Side-chain substitutions in a minibinder against an XRE-family regulator

The target is a DNA-binding transcriptional regulator with an XRE-family helix-turn-helix domain, from Flavobacteriaceae.

Target sequence: MFFVDFCSMSRTRKNPIPEIVVLFGKRIKELRLERKMSQMDVGAALGIDRENIRKYEKGLQEPKLSTIIKFAELFEVDFEKLVSNS

Starting minibinder: QLNLEDPTLRALRERIKRIVRQSKSYEEAIELLSKLVRYYVKNNGISKEKVYKVFEEVIEEEEQ

Co-folded model of the target and the binder:
Amino acid sequence: MFFVDFCSMSRTRKNPIPEIVVLFGKRIKELRLERKMSQMDVGAALGIDRENIRKYEKGLQEPKLSTIIKFAELFEVDFEKLVSNS
Amino acid sequence: QLNLEDPTLRALRERIKRIVRQSKSYEEAIELLSKLVRYYVKNNGISKEKVYKVFEEVIEEEEQ
């Protein structure tokens, strides 16, 4: 018998996180996995705690603009592509 | 060579500051900053790498 996790969709955050922060998290996770890097590998490369990498990937932590640029440099992509669907 | 006394680079720094302070979202800031890169590279002969270095310096200062 499996326990189903329930997530309140009506829960309100103090400062709503923009949709593109969630997109950023999905994009950096995709890029990390493509390069076969662990969250710890990425954290070591950027000087960022692994826990913060986890939060970014889940859209739970709003990155500074400078942080977005650092991820783009690590993965060798243009920084605008980390926050754009198209 | 990066020259902070250069009027062109001083103007670039001010435009970056305005974008960071006045943008309503990351997407808006990224779009405007990307246009600045293309403008300065095309019209002022400044390398893309030098423009990105100015971006990093100014943005980190604003984030203090």

All structures and outcomes here are computed predictions, not measurements.

1. The first variant is K48R+E49R, in binder helix 3, where neither Lys48 nor Glu49 holds a lasting contact with the target. The pair is predicted to improve binding and becomes the baseline. Arg48 forms a salt bridge with target Asp78 and a hydrogen bond to the backbone of target Glu76, whose side chain pairs with Arg49. Long, positive side chains probably suit this acidic loop, though neither substitution is tested alone.

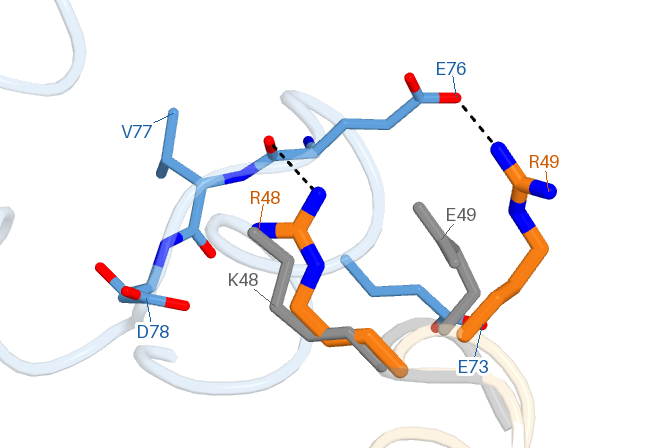
K48R+E49R, with old side chains in gray, new ones in orange, and target Glu73, Glu76, Val77 and Asp78 in blue. The close-ups each come from a single predicted structure, whose polar contacts are dashed; the text follows the consensus of the predictions, so the two can differ.

2. R38K exchanges a helix 2 arginine that forms a salt bridge with target Glu80. Predicted affinity is essentially unchanged, and the baseline keeps Arg38. Lys38 makes the same bridge, although the binder shifts, so either positive side chain seems to serve.

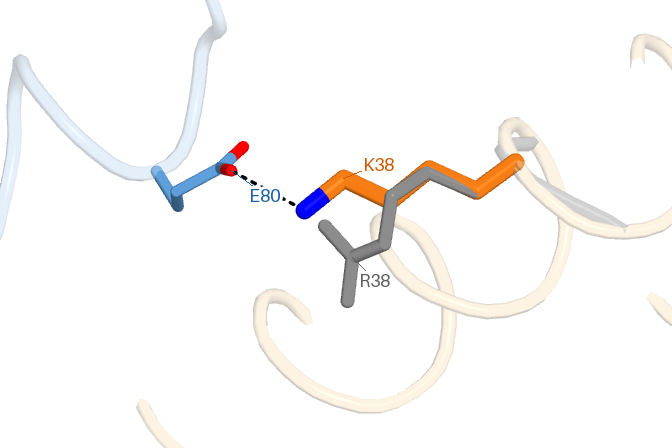
R38K beside target Glu80.

3. Y52N+E63Y alters helix 3. Tyr52 lies against target Ala72, Glu73 and Phe79 and hydrogen-bonds to the backbone of Val77 and Phe79. Binder Glu63 touches target Lys64 and hydrogen-bonds to Ser66 and the backbone of Leu65 and Ser66. Predicted binding is far weaker, and the variant has no reliable placement. Asparagine may be too small to replace the ring, and tyrosine may poorly mimic a carboxylate; either could be responsible.

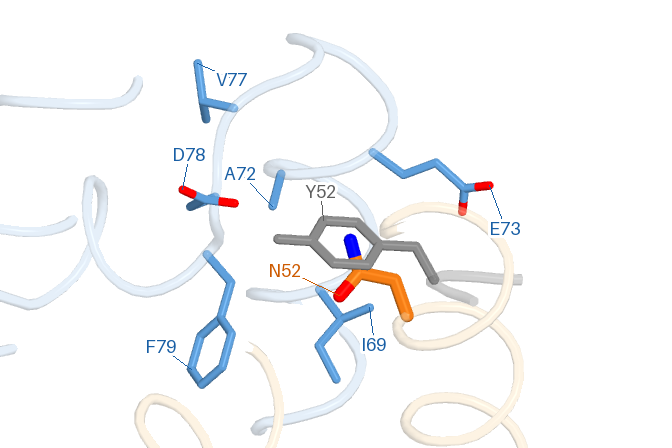
Y52N with target Ala72, Glu73, Val77 and Phe79.

4. A29F enlarges a helix 2 alanine that only grazes target Leu65. The substitution is predicted to impair binding severely. No trustworthy bound structure emerges, but a plausible explanation is that the position lacks room for a ring.

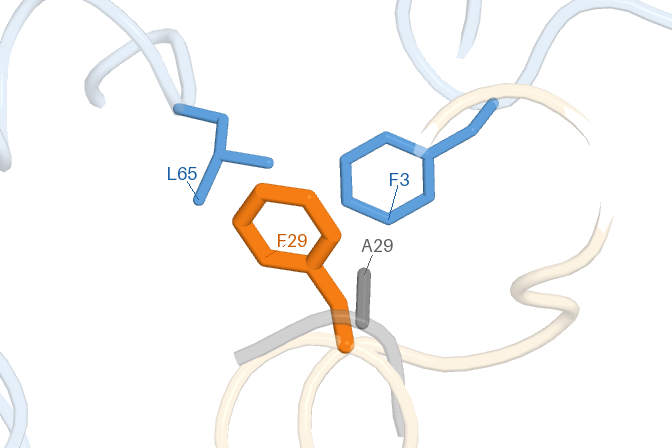
A29F, overlaid on the baseline complex, near target Phe3 and Leu65.

5. Y26A+R48A shortens two side chains. Tyr26, in helix 2, contacts target Ile20 and Ile68 and hydrogen-bonds to the Pro63 backbone, while binder Arg48 engages target Glu76 and Asp78. Predicted affinity is lower. The variant cannot be placed with confidence, and the cost cannot be divided between the missing ring and the missing charge.

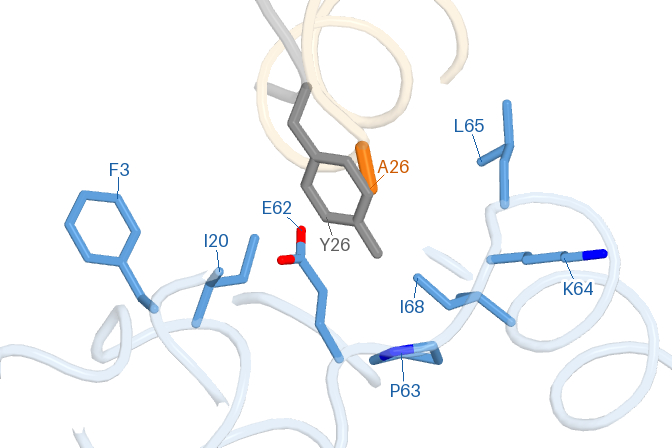
Y26A with target Ile20, Pro63 and Ile68.

6. F55L replaces a helix 3 phenylalanine that rests against target Ile69 and Phe79. Predicted binding is much stronger, and Leu55 joins the baseline. Leucine keeps the same partners, while binder Val37 loses contact with target Phe79 and binder Tyr52 with target Ala72. The contacts do not explain so large a gain; perhaps the smaller hydrophobic side chain fits with less strain.

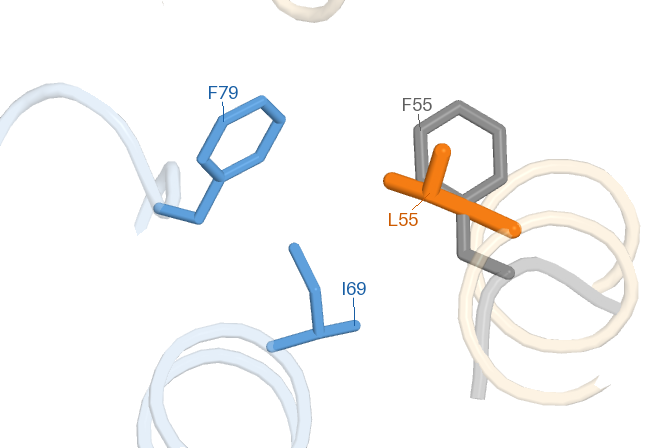
F55L beside target Ile69 and Phe79.

7. K53R changes a helix 3 lysine that just brushes target Glu73. This is predicted to impair binding, so the baseline stands. Arg53 has no persistent target contact, and so small a difference in contacts leaves the result unexplained.

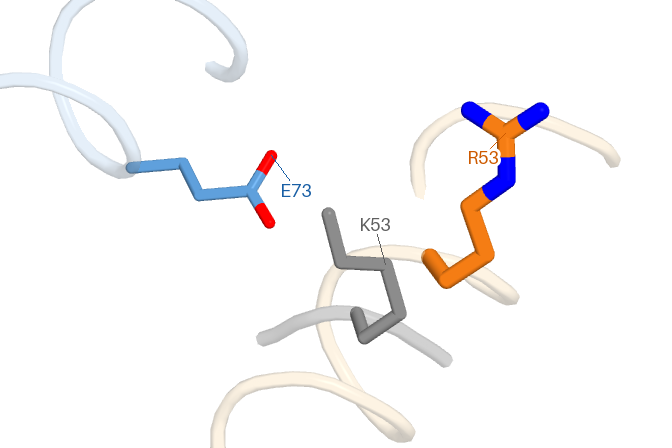
K53R near target Glu73.

8. A29Y+I59W introduces aromatic rings at Ala29, which now touches target Phe2, and at Ile59, which sits in helix 3 against target Leu65 and Ser66. Predicted affinity is far lower, with no dependable model of the complex. Crowding is a reasonable inference, consistent with A29F, although the share due to Trp59 is unknown.

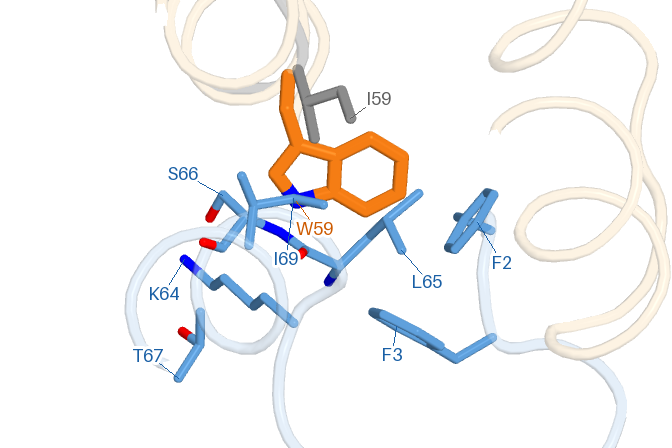
I59W, overlaid on the baseline complex, near target Leu65, Ser66 and Ile69.

9. E27A+I59N changes Glu27, a helix 2 neighbor of target Ile20, and Ile59, which covers target Leu65 and Ser66. The pair is predicted to impair binding greatly. The binder shifts: Ala27 meets target Pro18, Asn59 retains only target Leu65, and binder Ile30 moves from target Phe79 and Glu80 to Ile20 and Ile68. A polar amide probably suits the leucine surface poorly, but E27A may also contribute.

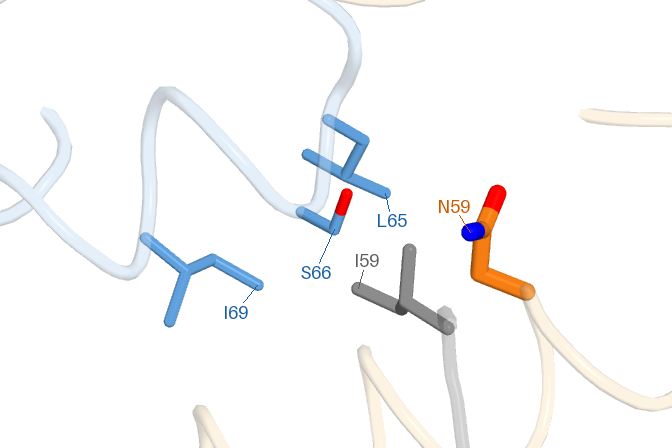
I59N with target Leu65, Ser66 and Ile69.

10. E27Y places a ring where Glu27 touches target Ile20. Predicted binding is weaker. Tyr27 keeps that contact and also reaches target Pro16, so the contacts offer no clear cause. Touching more of the target does not necessarily help.

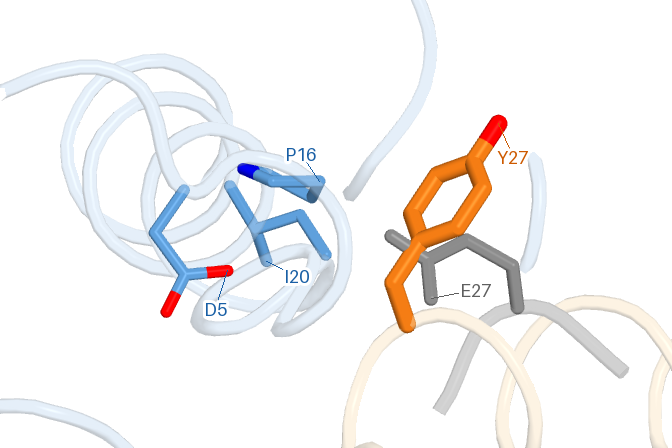
E27Y with target Asp5, Pro16 and Ile20.

11. Y26W enlarges Tyr26, which contacts target Phe3, Ile20 and Ile68 and hydrogen-bonds to the Pro63 backbone. The variant has lower predicted affinity. Trp26 lies against target Ile20, Ile68 and Val83 and hydrogen-bonds to Glu62 instead, while binder Leu33 loses target Leu65. The larger ring may disturb the seating of helix 2.

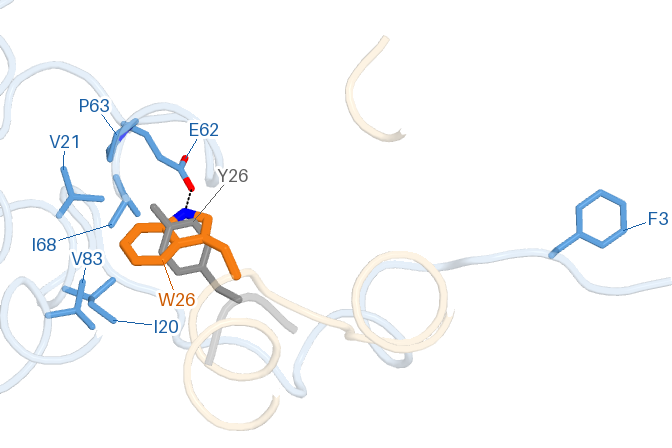
Y26W with target Ile20, Glu62, Pro63, Ile68 and Val83.

12. R48N replaces the arginine that pairs with target Asp78 and now hydrogen-bonds to the backbone of target Val77. Predicted binding weakens, and Arg48 stays. Asn48 makes no sustained contact, suggesting that this position needs length, positive charge or both to engage the acidic loop.

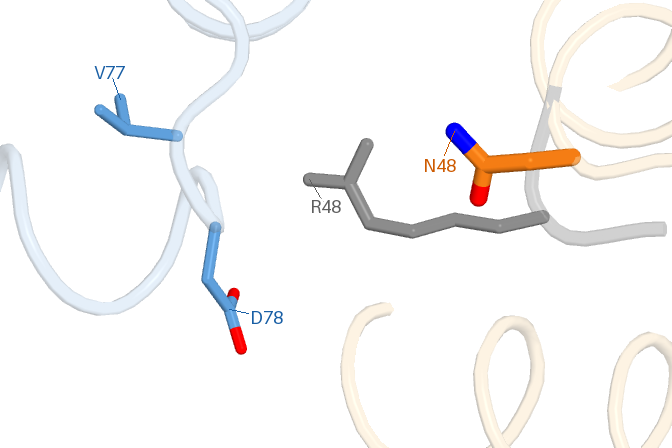
R48N near target Val77 and Asp78.

13. L33M alters a helix 2 leucine in contact with target Leu65 and Phe79. Predicted affinity is much lower. Met33 touches the same residues, so the contacts do not account for the drop. Branched leucine may fill this space better than flexible methionine.

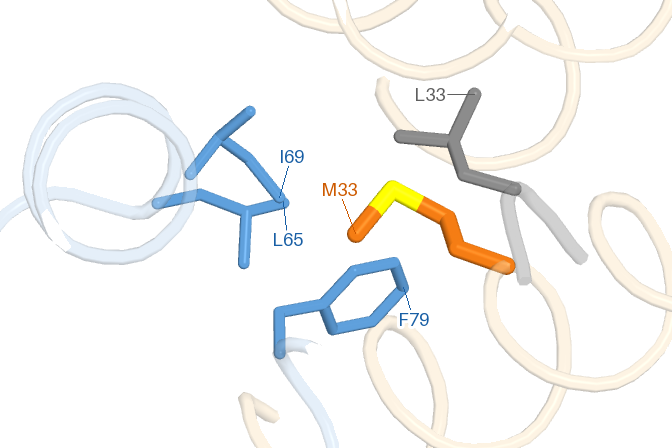
L33M with target Leu65, Ile69 and Phe79.

14. E56A trims a helix 3 glutamate that touches target Lys70 and lies near the like charge of target Glu73. The substitution is predicted to improve binding and is carried forward. Ala56 fits against target Ile69 and Lys70, and binder Arg49 gains a salt bridge with target Glu73. Relief of charge repulsion is the likely benefit, even though binder Tyr26 loses its contacts with target Pro63 and Ile68.

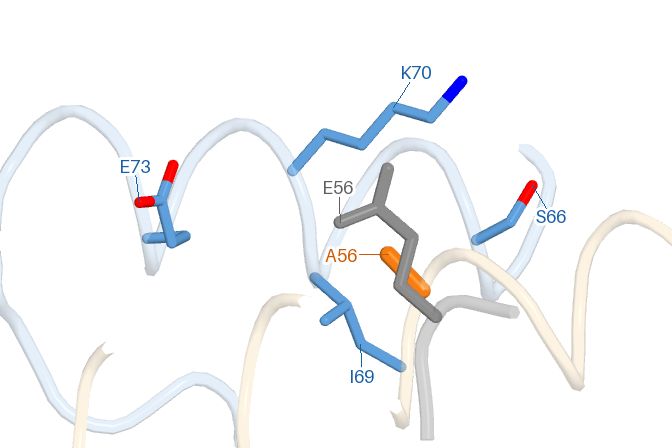
E56A with target Ile69, Lys70 and Glu73.

15. L33N+L55Y changes two leucines that both touch target Phe79, with Leu55 also meeting target Ile69. Predicted binding is far weaker, and the bound arrangement is uncertain. Both substitutions bring polar groups to a hydrophobic patch, and tyrosine restores bulk at position 55; either change could explain the loss.

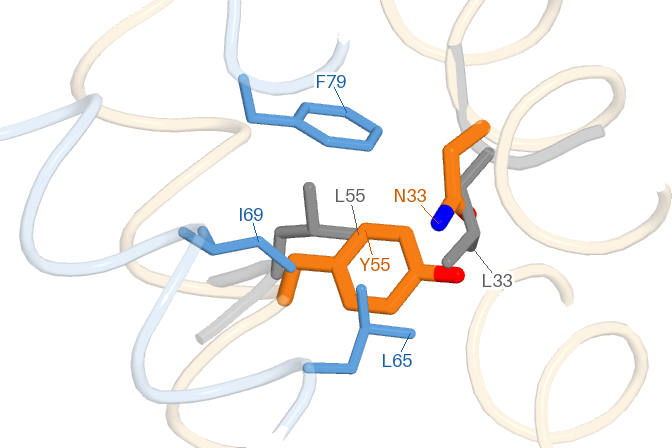
L33N+L55Y, overlaid on the baseline complex, with target Leu65, Ile69 and Phe79.

16. Y26E+K53R replaces Tyr26, now touching only target Ile20, and Lys53, still at the edge of target Glu73. Predicted affinity is higher, and both substitutions enter the baseline. Glu26 has no stable target contact, and Arg53 only skims target Glu73. Binder Ser34 trades a hydrogen bond to target Glu80 for packing against Phe79 and Glu80. Since K53R alone is unfavorable in variant 7, Y26E may supply the gain, but the baseline has since changed and the contacts give no clear reason.

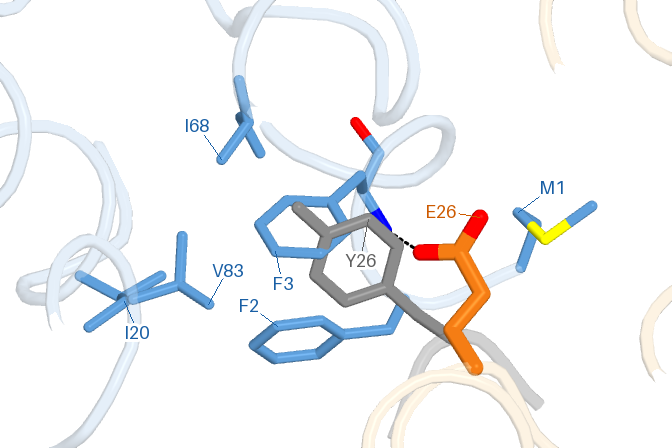
Y26E with target Phe3, Ile20, Ile68 and Val83.

17. E26L+R53I puts hydrophobic side chains in place of Glu26, which is free of lasting contacts, and Arg53, which grazes target Glu73. The pair is predicted to impair binding. Leu26 contacts target Ile20, Glu62, Pro63, Leu65 and Ile68, whereas Ile53 finds no regular partner. Binder Tyr52 loses target Ala72, binder Ala56 loses target Ile69, and binder Glu60 loses its salt bridge to target Lys70. These losses along helix 3 may outweigh the added packing on helix 2.

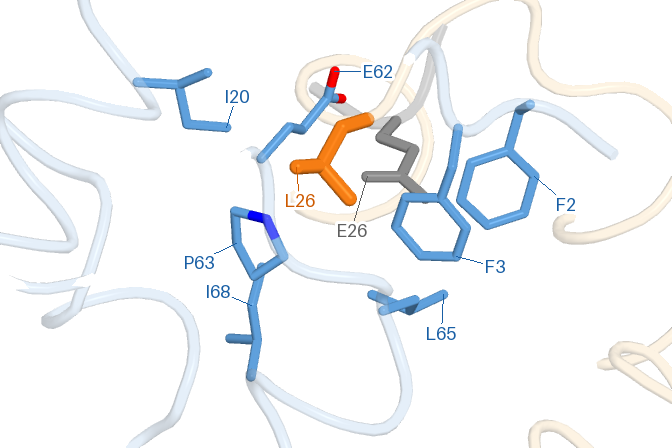
E26L with target Ile20, Glu62, Pro63, Leu65 and Ile68.

18. Y52E+E60R changes Tyr52, nestled among target Ile69, Ala72, Glu73 and Phe79, and binder Glu60, which touches target Ser66 and pairs with Lys70. Predicted affinity is far lower. In a shifted complex, Glu52 keeps the backbone hydrogen bond to target Phe79 but approaches negatively charged Asp78, while binder Arg60 pairs with target Glu73. Lost aromatic packing, repulsion and the broken Lys70 bridge may all contribute.

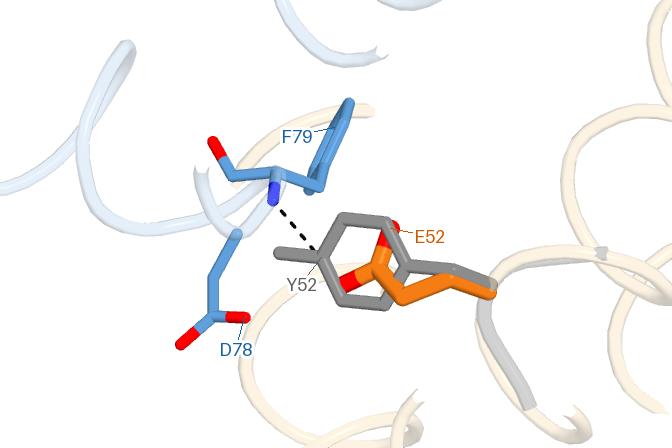
Y52E beside target Asp78 and Phe79.

The best design is variant 16, which carries Y26E+K48R+E49R+K53R+F55L+E56A. Its predicted binding is much stronger than that of the starting design, and its interface is modeled with confidence.

Final sequence: QLNLEDPTLRALRERIKRIVRQSKSEEEAIELLSKLVRYYVKNNGISRRKVYRVLAEVIEEEEQ

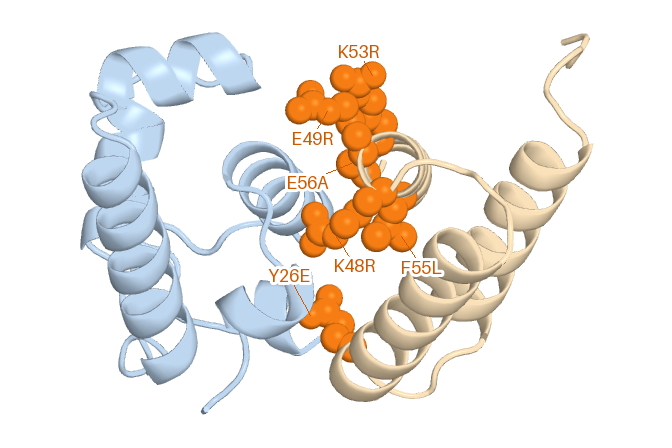
The final complex, with the target in pale blue, the binder in pale orange and side chains that differ from the start as orange spheres.

The predictions favor a binder that covers target Leu65, Ile69 and Phe79 with medium-sized aliphatic side chains at positions 30, 55 and 59, supported by leucine at 33. They also favor keeping Tyr52, which combines packing with a hydrogen bond to the target Phe79 backbone, and Glu63, which hydrogen-bonds to target Leu65 and Ser66, although both are changed only alongside other residues.

Around this core, complementary charge is preferred: Arg48 and Arg49 for target Asp78 and Glu76, arginine or lysine at 38 for target Glu80, and Glu60 for target Lys70. A small, neutral residue suits position 56, near target Glu73. The predictions disfavor aromatic rings at 27, 29 and 55, methionine at 33 and, on the evidence of paired substitutions, polar replacements in the core. At position 26, added hydrophobic contact brings no predicted benefit in the variants tried.